User: How does a nanobody grip a site where nonpolar side chains from a helix and a strand lie among charged groups? The target is an archaeal macro domain-containing protein.

Target sequence: MGDVLVERLSPSVDVDSIIIPINSTGHILIPDFYRYLDKSIKDLLTTFIESFRGELPAGYILEIKGLKSLKARAIYYVTISKEVNPTTYNIDDLRLYYRNTIRRARGSGMHSIALAPPFTNSKSALESIIRALIKEVRPHVDFFDKVYLLYYSALVRDLIMSNLELLKPL

Starting nanobody: QVQLQESGGGLVQAGGSLRLSCAGSGRSLSLYPIAWFRQAPGKEREFVSSIASNIDATVYRDSVKGRFTIARDNAANAVYLQMNSLKPEDTAVYYCAAYDASLKKFYWGQGTQVTVSS

Co-folded model of the target and the binder:
């Protein structure tokens, strides 16, 4: 696990891009991430969604650069659900959306990324999500200088830690 | 109410550059996210780029990333769109708009024509 790091989500995460899941109307699917954003960033996201008549297509990737209150140089918002508070996710779709977002970051010349699993109340769904994200990171670990797997709760941290073997070479 | 006036459009050969200006009056543009949209004949108005209120955070439509740059000049009460490496598909009327989040509404300028010849 050379350059894959497990860290608490915070404004101090120092990466080229932080990947943040949203729903189609711009609800951030990570607990507490909204609190780290200044009003100007929140309004910019809202402004963009209104340009799509209030709804983004599934899998849409929105890049915001020029952040002030975060150490990350960019946010990559990825649209993963139509629901405001999804209980479960289609794992194949989730993998595709994160895969495309990681590829976008790589193709944009980024050498460090951070990602967190979308929130759910279901522990079994959360573990499936975490395993899916680790599998999508695995092909890219030698490209990036650093990859952060972010947690926002002890449950998320423990599930990430217990599934790190998925990063082993095939 | 904030009022917006675009300028700087014109005719340019493919590969050329133009700089559009969005001048604000009535209110400071720093109070709003400012967006550029464009509309080609017979097509829906589409998002091009936006800049956050009061800071330099930006968003770009994928097809213009690396070619277009949006910037804010609060002293001039203006927002600019620098358009480089122009292509015929960039031909459109370009509008700037200020977004009022409390009303969920854009205030629109009149537009400026950009024509890119092949």
């Amino acid at each position: 696990m050379g350059d894959v790091l497990v860290e608490r989500l915070s404004p101090s995460v120092d990466v080229d891009s932080i990947i943040i899941p949203i729903n189609s109307t711009g609800h951030i699917l990570i607990p507490d991430f909204y609190r780290y954003l200044d009003k100007s960033i929140k309004d910019l996201l809202t402004t963009f969604i209104e340009s799509f008549r209030g709804e983004l297509p599934a899998g849409y990737i929105l890049e915001i650069k020029g952040l002030k209150s975060l150490k990350a140089r960019a946010i990559y918002y990825v649209t993963i659900s139509k629901e405001v508070n999804p209980t479960t996710y289609n794992i194949d779709d989730l993998r595709l959306y994160y895969r495309n977002t990681i590829r976008r970051a790589r193709g944009s010349g980024m050498h460090s990324i951070a990602l967190a699993p979308p929130f759910t109340n279901s522990k079994s769904a959360l573990e499936s999500i975490i395993r899916a994200l680790i599998k999508e990171v695995r092909p890219h670990v030698d490209f990036f200088d650093k990859v952060y797997l972010l947690y926002y709760s002890a449950l998320v941290r423990d599930l990430i830690m217990s599934n790190l073997e998925l990063l082993k070479p095939l | 109410q904030v009022q917006l006036q675009e300028s700087g459009g014109g005719l340019v050969q493919a590969g050329g550059s133009l700089r559009l200006s969005c001048a604000g009056s009535g209110r400071s543009l720093s109070l709003y996210p400012i967006a550029w949209f464009r509309q080609a004949p017979g097509k829906e108005r589409e998002f091009v780029s936006s800049i956050a209120s009061n800071i330099d955070a930006t968003v770009y439509r994928d097809s213009v990333k690396g070619r277009f740059t949006i910037a804010r000049d609060n002293a001039a009460n203006a927002v600019y769109l620098q358009m480089n490496s122009l292509k015929p598909e960039d031909t459109a009327v370009y509008y700037c708009a200020a977004y009022d989040a409390s009303l969920k509404k854009f205030y629109w300028g009149q537009g400026t024509q950009v024509t890119v010849s092949s």

Reply: It has to cover the nonpolar surface while leaving polar groups with partners or water. All structures and binding outcomes here are computed predictions, not measurements. Numbering runs sequentially along each chain, without an antibody scheme.

Initially, binder V59 in CDR2 rests against target L44, F48, L62 and I64, while binder T58 forms a backbone hydrogen bond with target K65. CDR1 and CDR3 meet the helix around target T47. The framework covers target F48 and S51 and makes salt bridges to target R53, E63 and R104.

User: Binder D56 in CDR2 grazes target K65 and G66, and Y99 in CDR3 lies against target T46, T47 and E50. With D56E and Y99E, is binding tighter or looser?

Reply: Far looser, by prediction, so the starting design remains the incumbent, the best so far. No reliable pose emerges. Trading an aromatic ring for a carboxylate near target E50 may sacrifice packing and add repulsion.

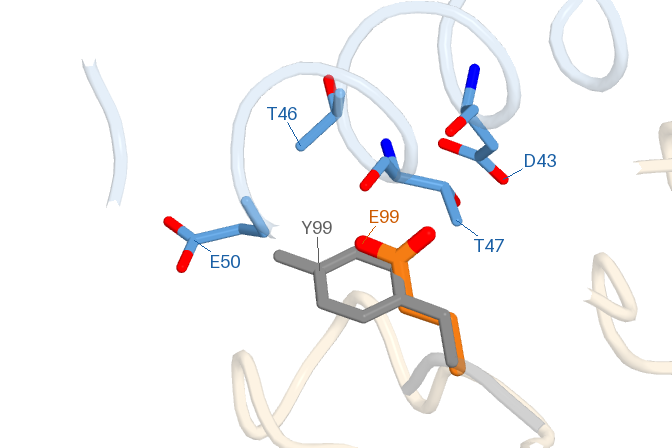
Y99E overlaid on the earlier pose near target D43, T46, T47 and E50, with the old side chain gray, the new orange and target residues blue. Each close-up shows one of several predicted models, with close polar atoms joined by dashes; the text counts only contacts that most of the models share.

User: In CDR2, I51 brushes target L44, and A57 brushes target I41, L44 and I64 through G66. Would binding suffer with I51S and A57S?

Reply: Yes, predicted binding suffers greatly, and the placement is uncertain. Binder position 51 usually faces a nanobody's core, so serine might undermine the loop's support.

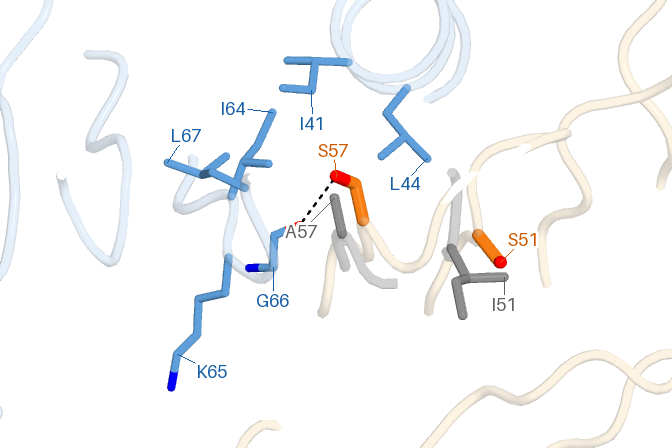
I51S and A57S beside target I41, L44, I64 and G66.

User: Take A57Y at that lightly touching alanine, with F106S in CDR3, where phenylalanine meets target T47 and E50. Does this raise, lower or preserve binding?

Reply: It lowers computed binding sharply, leaving no dependable pose. Tyrosine may crowd the space between helix and strand, while serine offers less packing surface than phenylalanine.

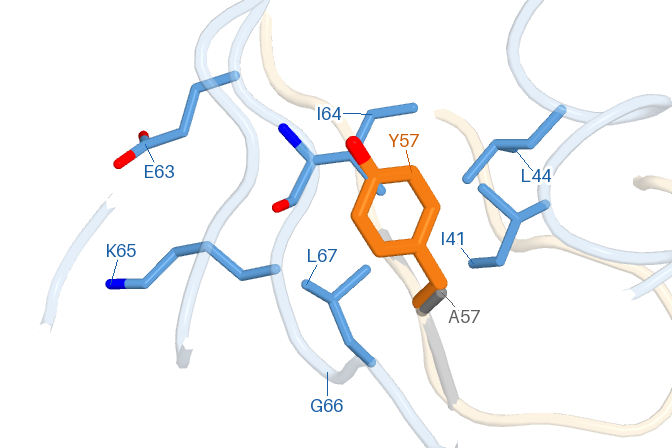
A57Y overlaid on the earlier pose near target I41, L44 and I64.

User: P33 in CDR1 sits against target D43 and T47, and binder I51 skims target L44. Do P33L and I51N weaken or strengthen the grip?

Reply: They greatly weaken the modelled grip. No trustworthy contacts are available to explain it. Polar asparagine may unsettle the base of CDR2, but the two replacements cannot be separated here.

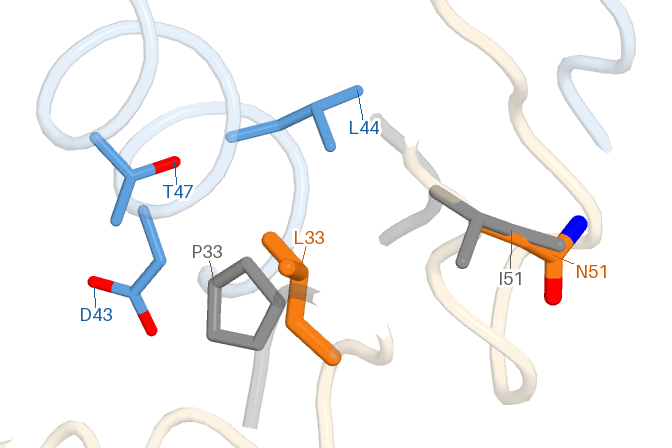
P33L and I51N with target D43, L44 and T47.

User: In CDR2, A52 contacts target S40 and L44, and I55 contacts target S40 and I41. Say whether A52G with I55K raises binding.

Reply: It doesn't; predicted binding falls. G52 hardly reaches its former partners, K55 keeps only target S40, and binder S53 loses a hydrogen bond to that serine. The alanine methyl may help seat the loop on the helix, and lysine may suit this spot poorly.

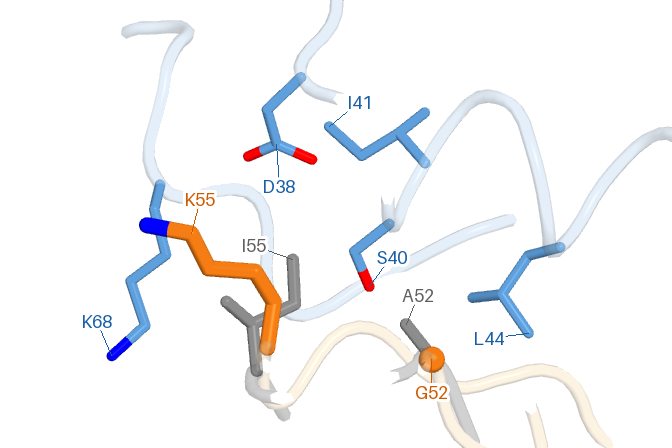
A52G and I55K near target S40, I41 and L44.

User: S53 in CDR2 hydrogen-bonds to target S40, and binder A57 lightly meets the helix and strand. Does a design with S53E and A57K retain less affinity than the incumbent?

Reply: Yes, it is expected to retain far less, and it finds no convincing placement. Two long, charged side chains may be hard to accommodate where small ones sit.

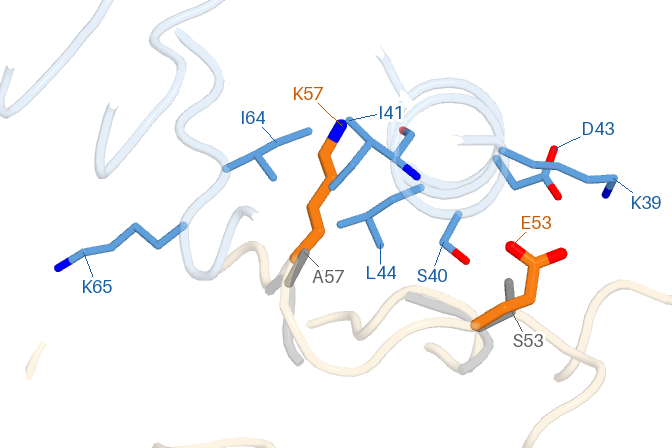
S53E and A57K overlaid on the earlier pose near target S40, D43, L44 and K65.

User: Binder T58 pairs with the backbone of target K65, and V59 covers target L44, F48, L62 and I64. Do T58E and V59N make binding tighter or looser?

Reply: Much looser in the prediction, with the pose unresolved. Asparagine would put an amide against nonpolar side chains that cannot hydrogen-bond to it. Glutamate also favors an extended backbone less than threonine does, so either could contribute.

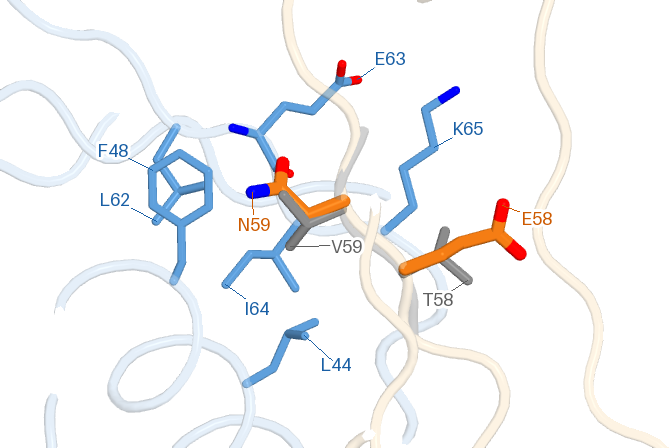
T58E and V59N with target L44, F48, L62, I64 and K65.

User: N54 in CDR2 just reaches target S40, and binder A57 skirts target I41 and I64. If N54S and A57T are made, does binding suffer?

Reply: Yes, modelled binding suffers badly, and no clear arrangement emerges. Even threonine's modest branch may be awkward at binder position 57, although the other replacement could share the blame.

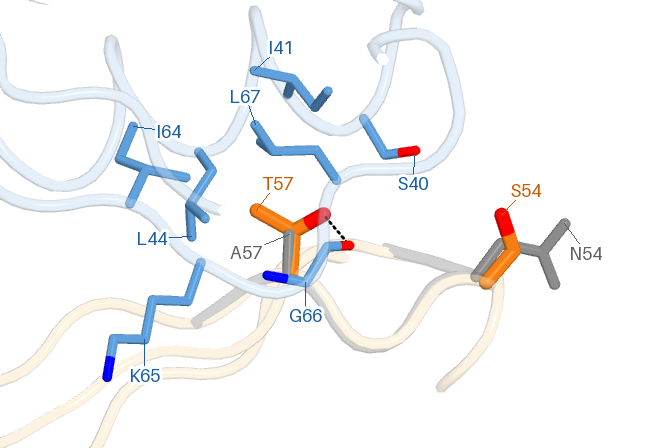
N54S and A57T near target S40, I41, L44 and I64.

User: Binder D56 and A57 both make glancing contact with target K65 and G66. Indicate whether D56L with A57S raises, lowers or preserves binding.

Reply: It lowers predicted binding. L56 still only grazes those residues, while S57 gains a hydrogen bond to the backbone of target G66. That bond may not repay the cost of taking water from a hydroxyl, and leucine finds little to bury itself against.

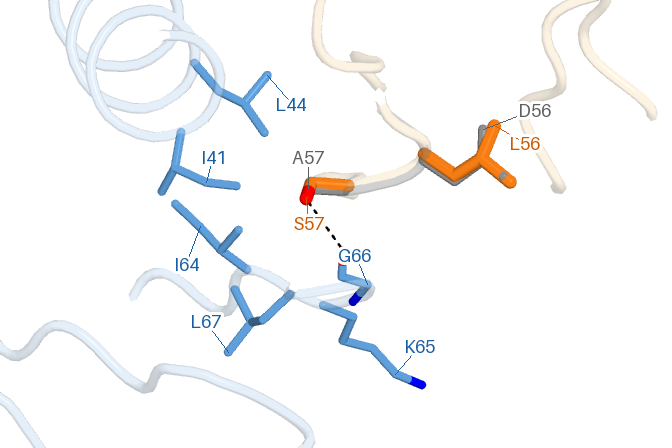
D56L and A57S beside target I64, K65 and G66.

User: Binder I51 is at the fringe of target L44, and V59 sits on the target's nonpolar patch. Do I51L and V59A weaken or strengthen the grip?

Reply: They weaken the computed grip, and the pose is in doubt. Both replacements stay nonpolar, which suggests that shape matters too: alanine may underfill the patch, and leucine branches differently from isoleucine.

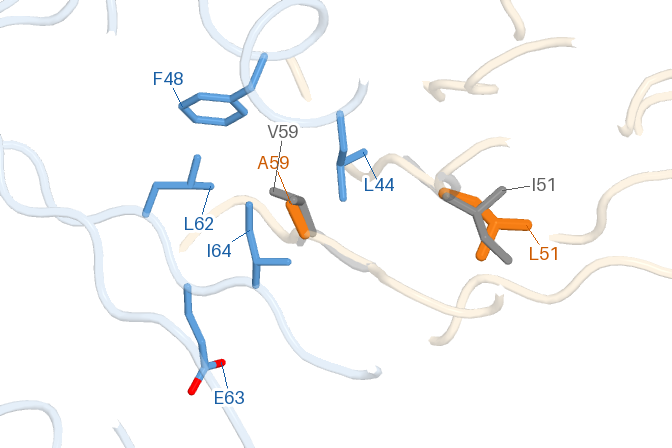
I51L and V59A with target L44, F48, L62 and I64.

User: S50 and A57 in CDR2 each touch target L44 lightly. Does S50G with A57L leave less affinity than the incumbent has?

Reply: Yes, far less is predicted, with no credible docking. Leucine's nonpolar character ought to suit the neighborhood, so its bulk is a plausible problem. Glycine could also loosen the binder's strand.

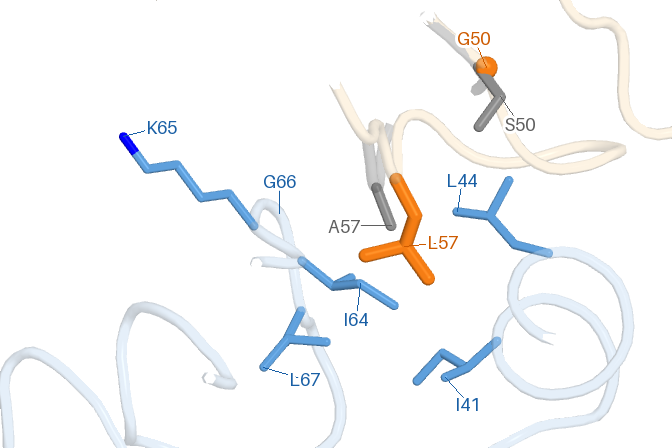
S50G and A57L near target I41, L44 and I64.

User: Binder A52 nestles against target S40 and L44, and S53 hydrogen-bonds to target S40. Does a design with A52F and S53G retain less affinity?

Reply: Yes, its expected affinity is much lower, and its position is unsettled. A phenyl ring probably needs more room than the helix leaves, and glycine may make the loop more mobile.

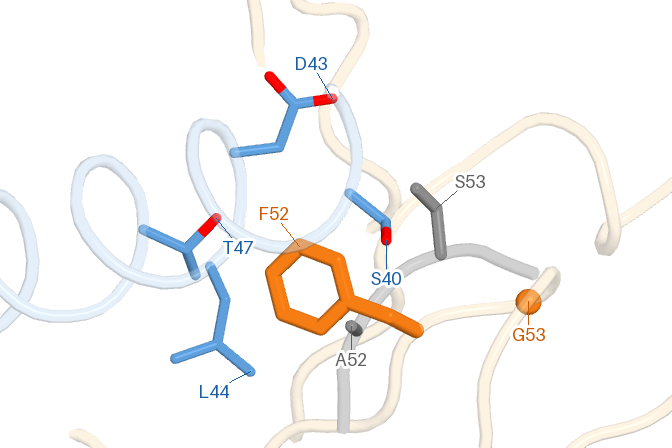
A52F and S53G with target S40, D43, L44 and T47.

User: Binder P33 leans on target D43 and T47, and I55 on target S40 and I41. With P33L and I55G, is binding tighter or looser?

Reply: Tighter, by prediction, and this design becomes the incumbent. L33 keeps proline's partners and adds target L44. G55 makes no consistent contact, but binder A57 gains a backbone-to-backbone hydrogen bond with target G66. Binder S53 loses its hydrogen bonds to target S40, and framework F37 loses its packing against target S51.

Leucine may extend the nonpolar contact while glycine lets CDR2 settle along the target's backbone, though neither effect is isolated. The result also points toward I51N as the liability in the earlier design containing P33L.

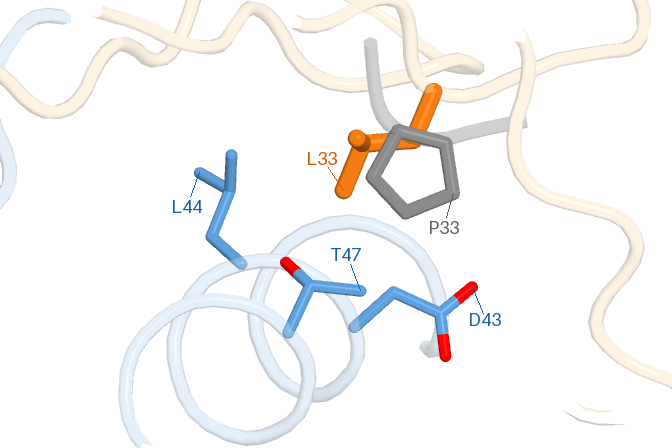
P33L beside target D43, L44 and T47.

User: Binder S50 grazes target L44, and T58 bonds to the backbone of target K65. If S50W and T58E are added to this incumbent, does binding suffer?

Reply: Yes, computed binding suffers severely, and the complex has no well-defined geometry. Tryptophan may wedge the surfaces apart. T58E now appears in two losing designs, but never alone.

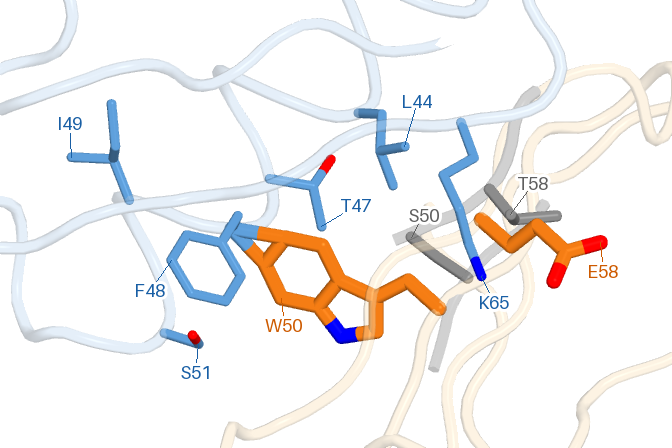
S50W and T58E near target L44, T47, F48 and K65.

User: In CDR3, A101 brushes target K39 and D43, and F106 now rests on target T47. Do A101G and F106Y raise, lower or preserve binding?

Reply: They raise predicted binding and join L33 and G55 in the incumbent. G101 only skims target K39, and Y106 only skims target T47. These lighter contacts do not explain the gain, though a change in the loop's preferred shape is possible.

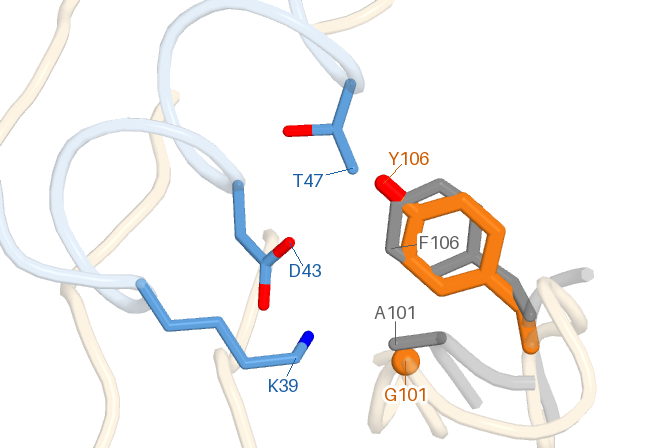
A101G and F106Y with target K39, D43 and T47.

User: Binder Y99 lies against target T47, which Y106 just reaches. Do Y99G and Y106D weaken or strengthen the grip?

Reply: They weaken the modelled grip greatly. Neither new residue holds a steady contact, although binder L33 regains packing against target T47. Removing both rings probably strips CDR3 of contact surface and internal support, and aspartate adds negative charge near the helix's acidic residues.

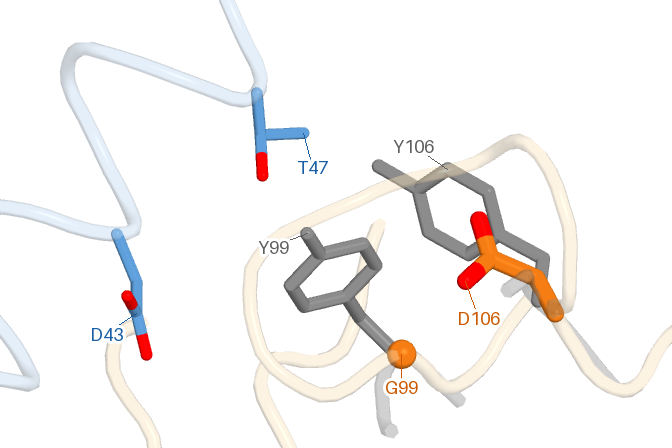
Y99G and Y106D near target D43 and T47.

User: Binder L33 contacts target D43 and L44, and Y106 grazes target T47. Say whether L33Y with Y106L raises binding.

Reply: It doesn't; expected binding drops steeply, and no pose can be trusted. Tyrosine may be too large for the space that leucine fills against the helix, and losing the CDR3 ring could also matter.

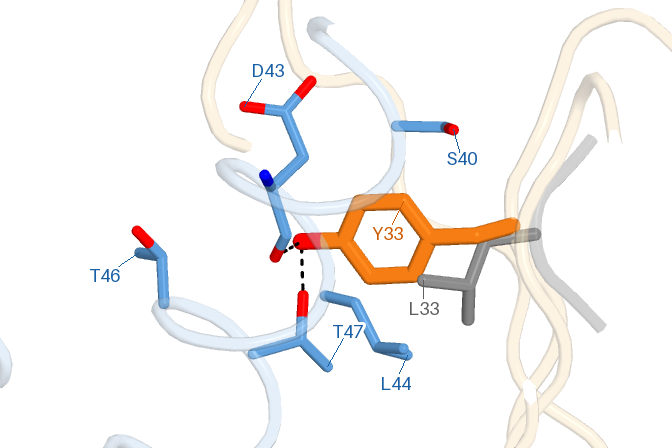
L33Y beside target S40, D43, L44 and T47.

User: Which design comes out best overall?

Reply: The one carrying P33L, I55G, A101G and F106Y. It is predicted to bind far better than the starting design, with moderate confidence in its interface.

Final sequence: QVQLQESGGGLVQAGGSLRLSCAGSGRSLSLYLIAWFRQAPGKEREFVSSIASNGDATVYRDSVKGRFTIARDNAANAVYLQMNSLKPEDTAVYYCAAYDGSLKKYYWGQGTQVTVSS

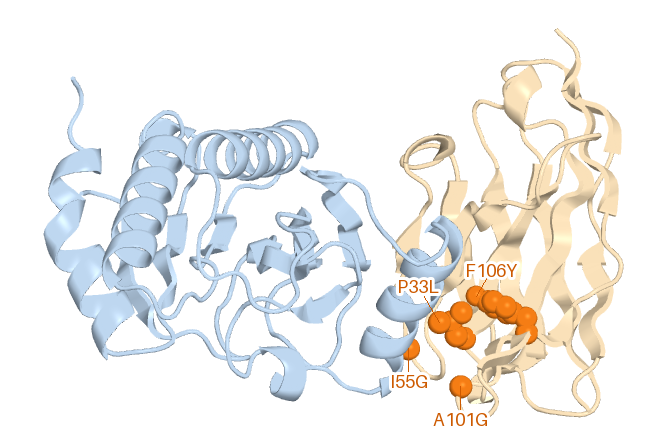
The whole final complex, with the target pale blue, the binder pale orange and side chains that differ from the start as orange spheres.

User: What does this target want from a binder?

Reply: The predictions favor a closely fitted nonpolar center. Binder V59 covers target L44, F48, L62 and I64, while the medium-sized L33 and small A52 also converge on target L44. Aromatic rings flank them, with binder F47 on target F48 and S51, and binder Y99 on target T47.

Along the edge, binder A57 and T58 pair with the backbone of target G66 and K65. Salt bridges join binder E44 to target R53 and binder K65 to target E63, although that lysine also lies near the like-charged target R104. No design tests these framework positions. Glycine at binder positions 55 and 101 and tyrosine at 106 are favored in their combinations despite making little or no direct contact.

The predictions disfavor designs that enlarge binder A57, put bulky rings at 33, 50 or 52, replace I51, shrink V59 or make it polar, or remove the aromatic rings at 99 and 106. Because every replacement comes paired with another, these preferences for single positions remain inferences.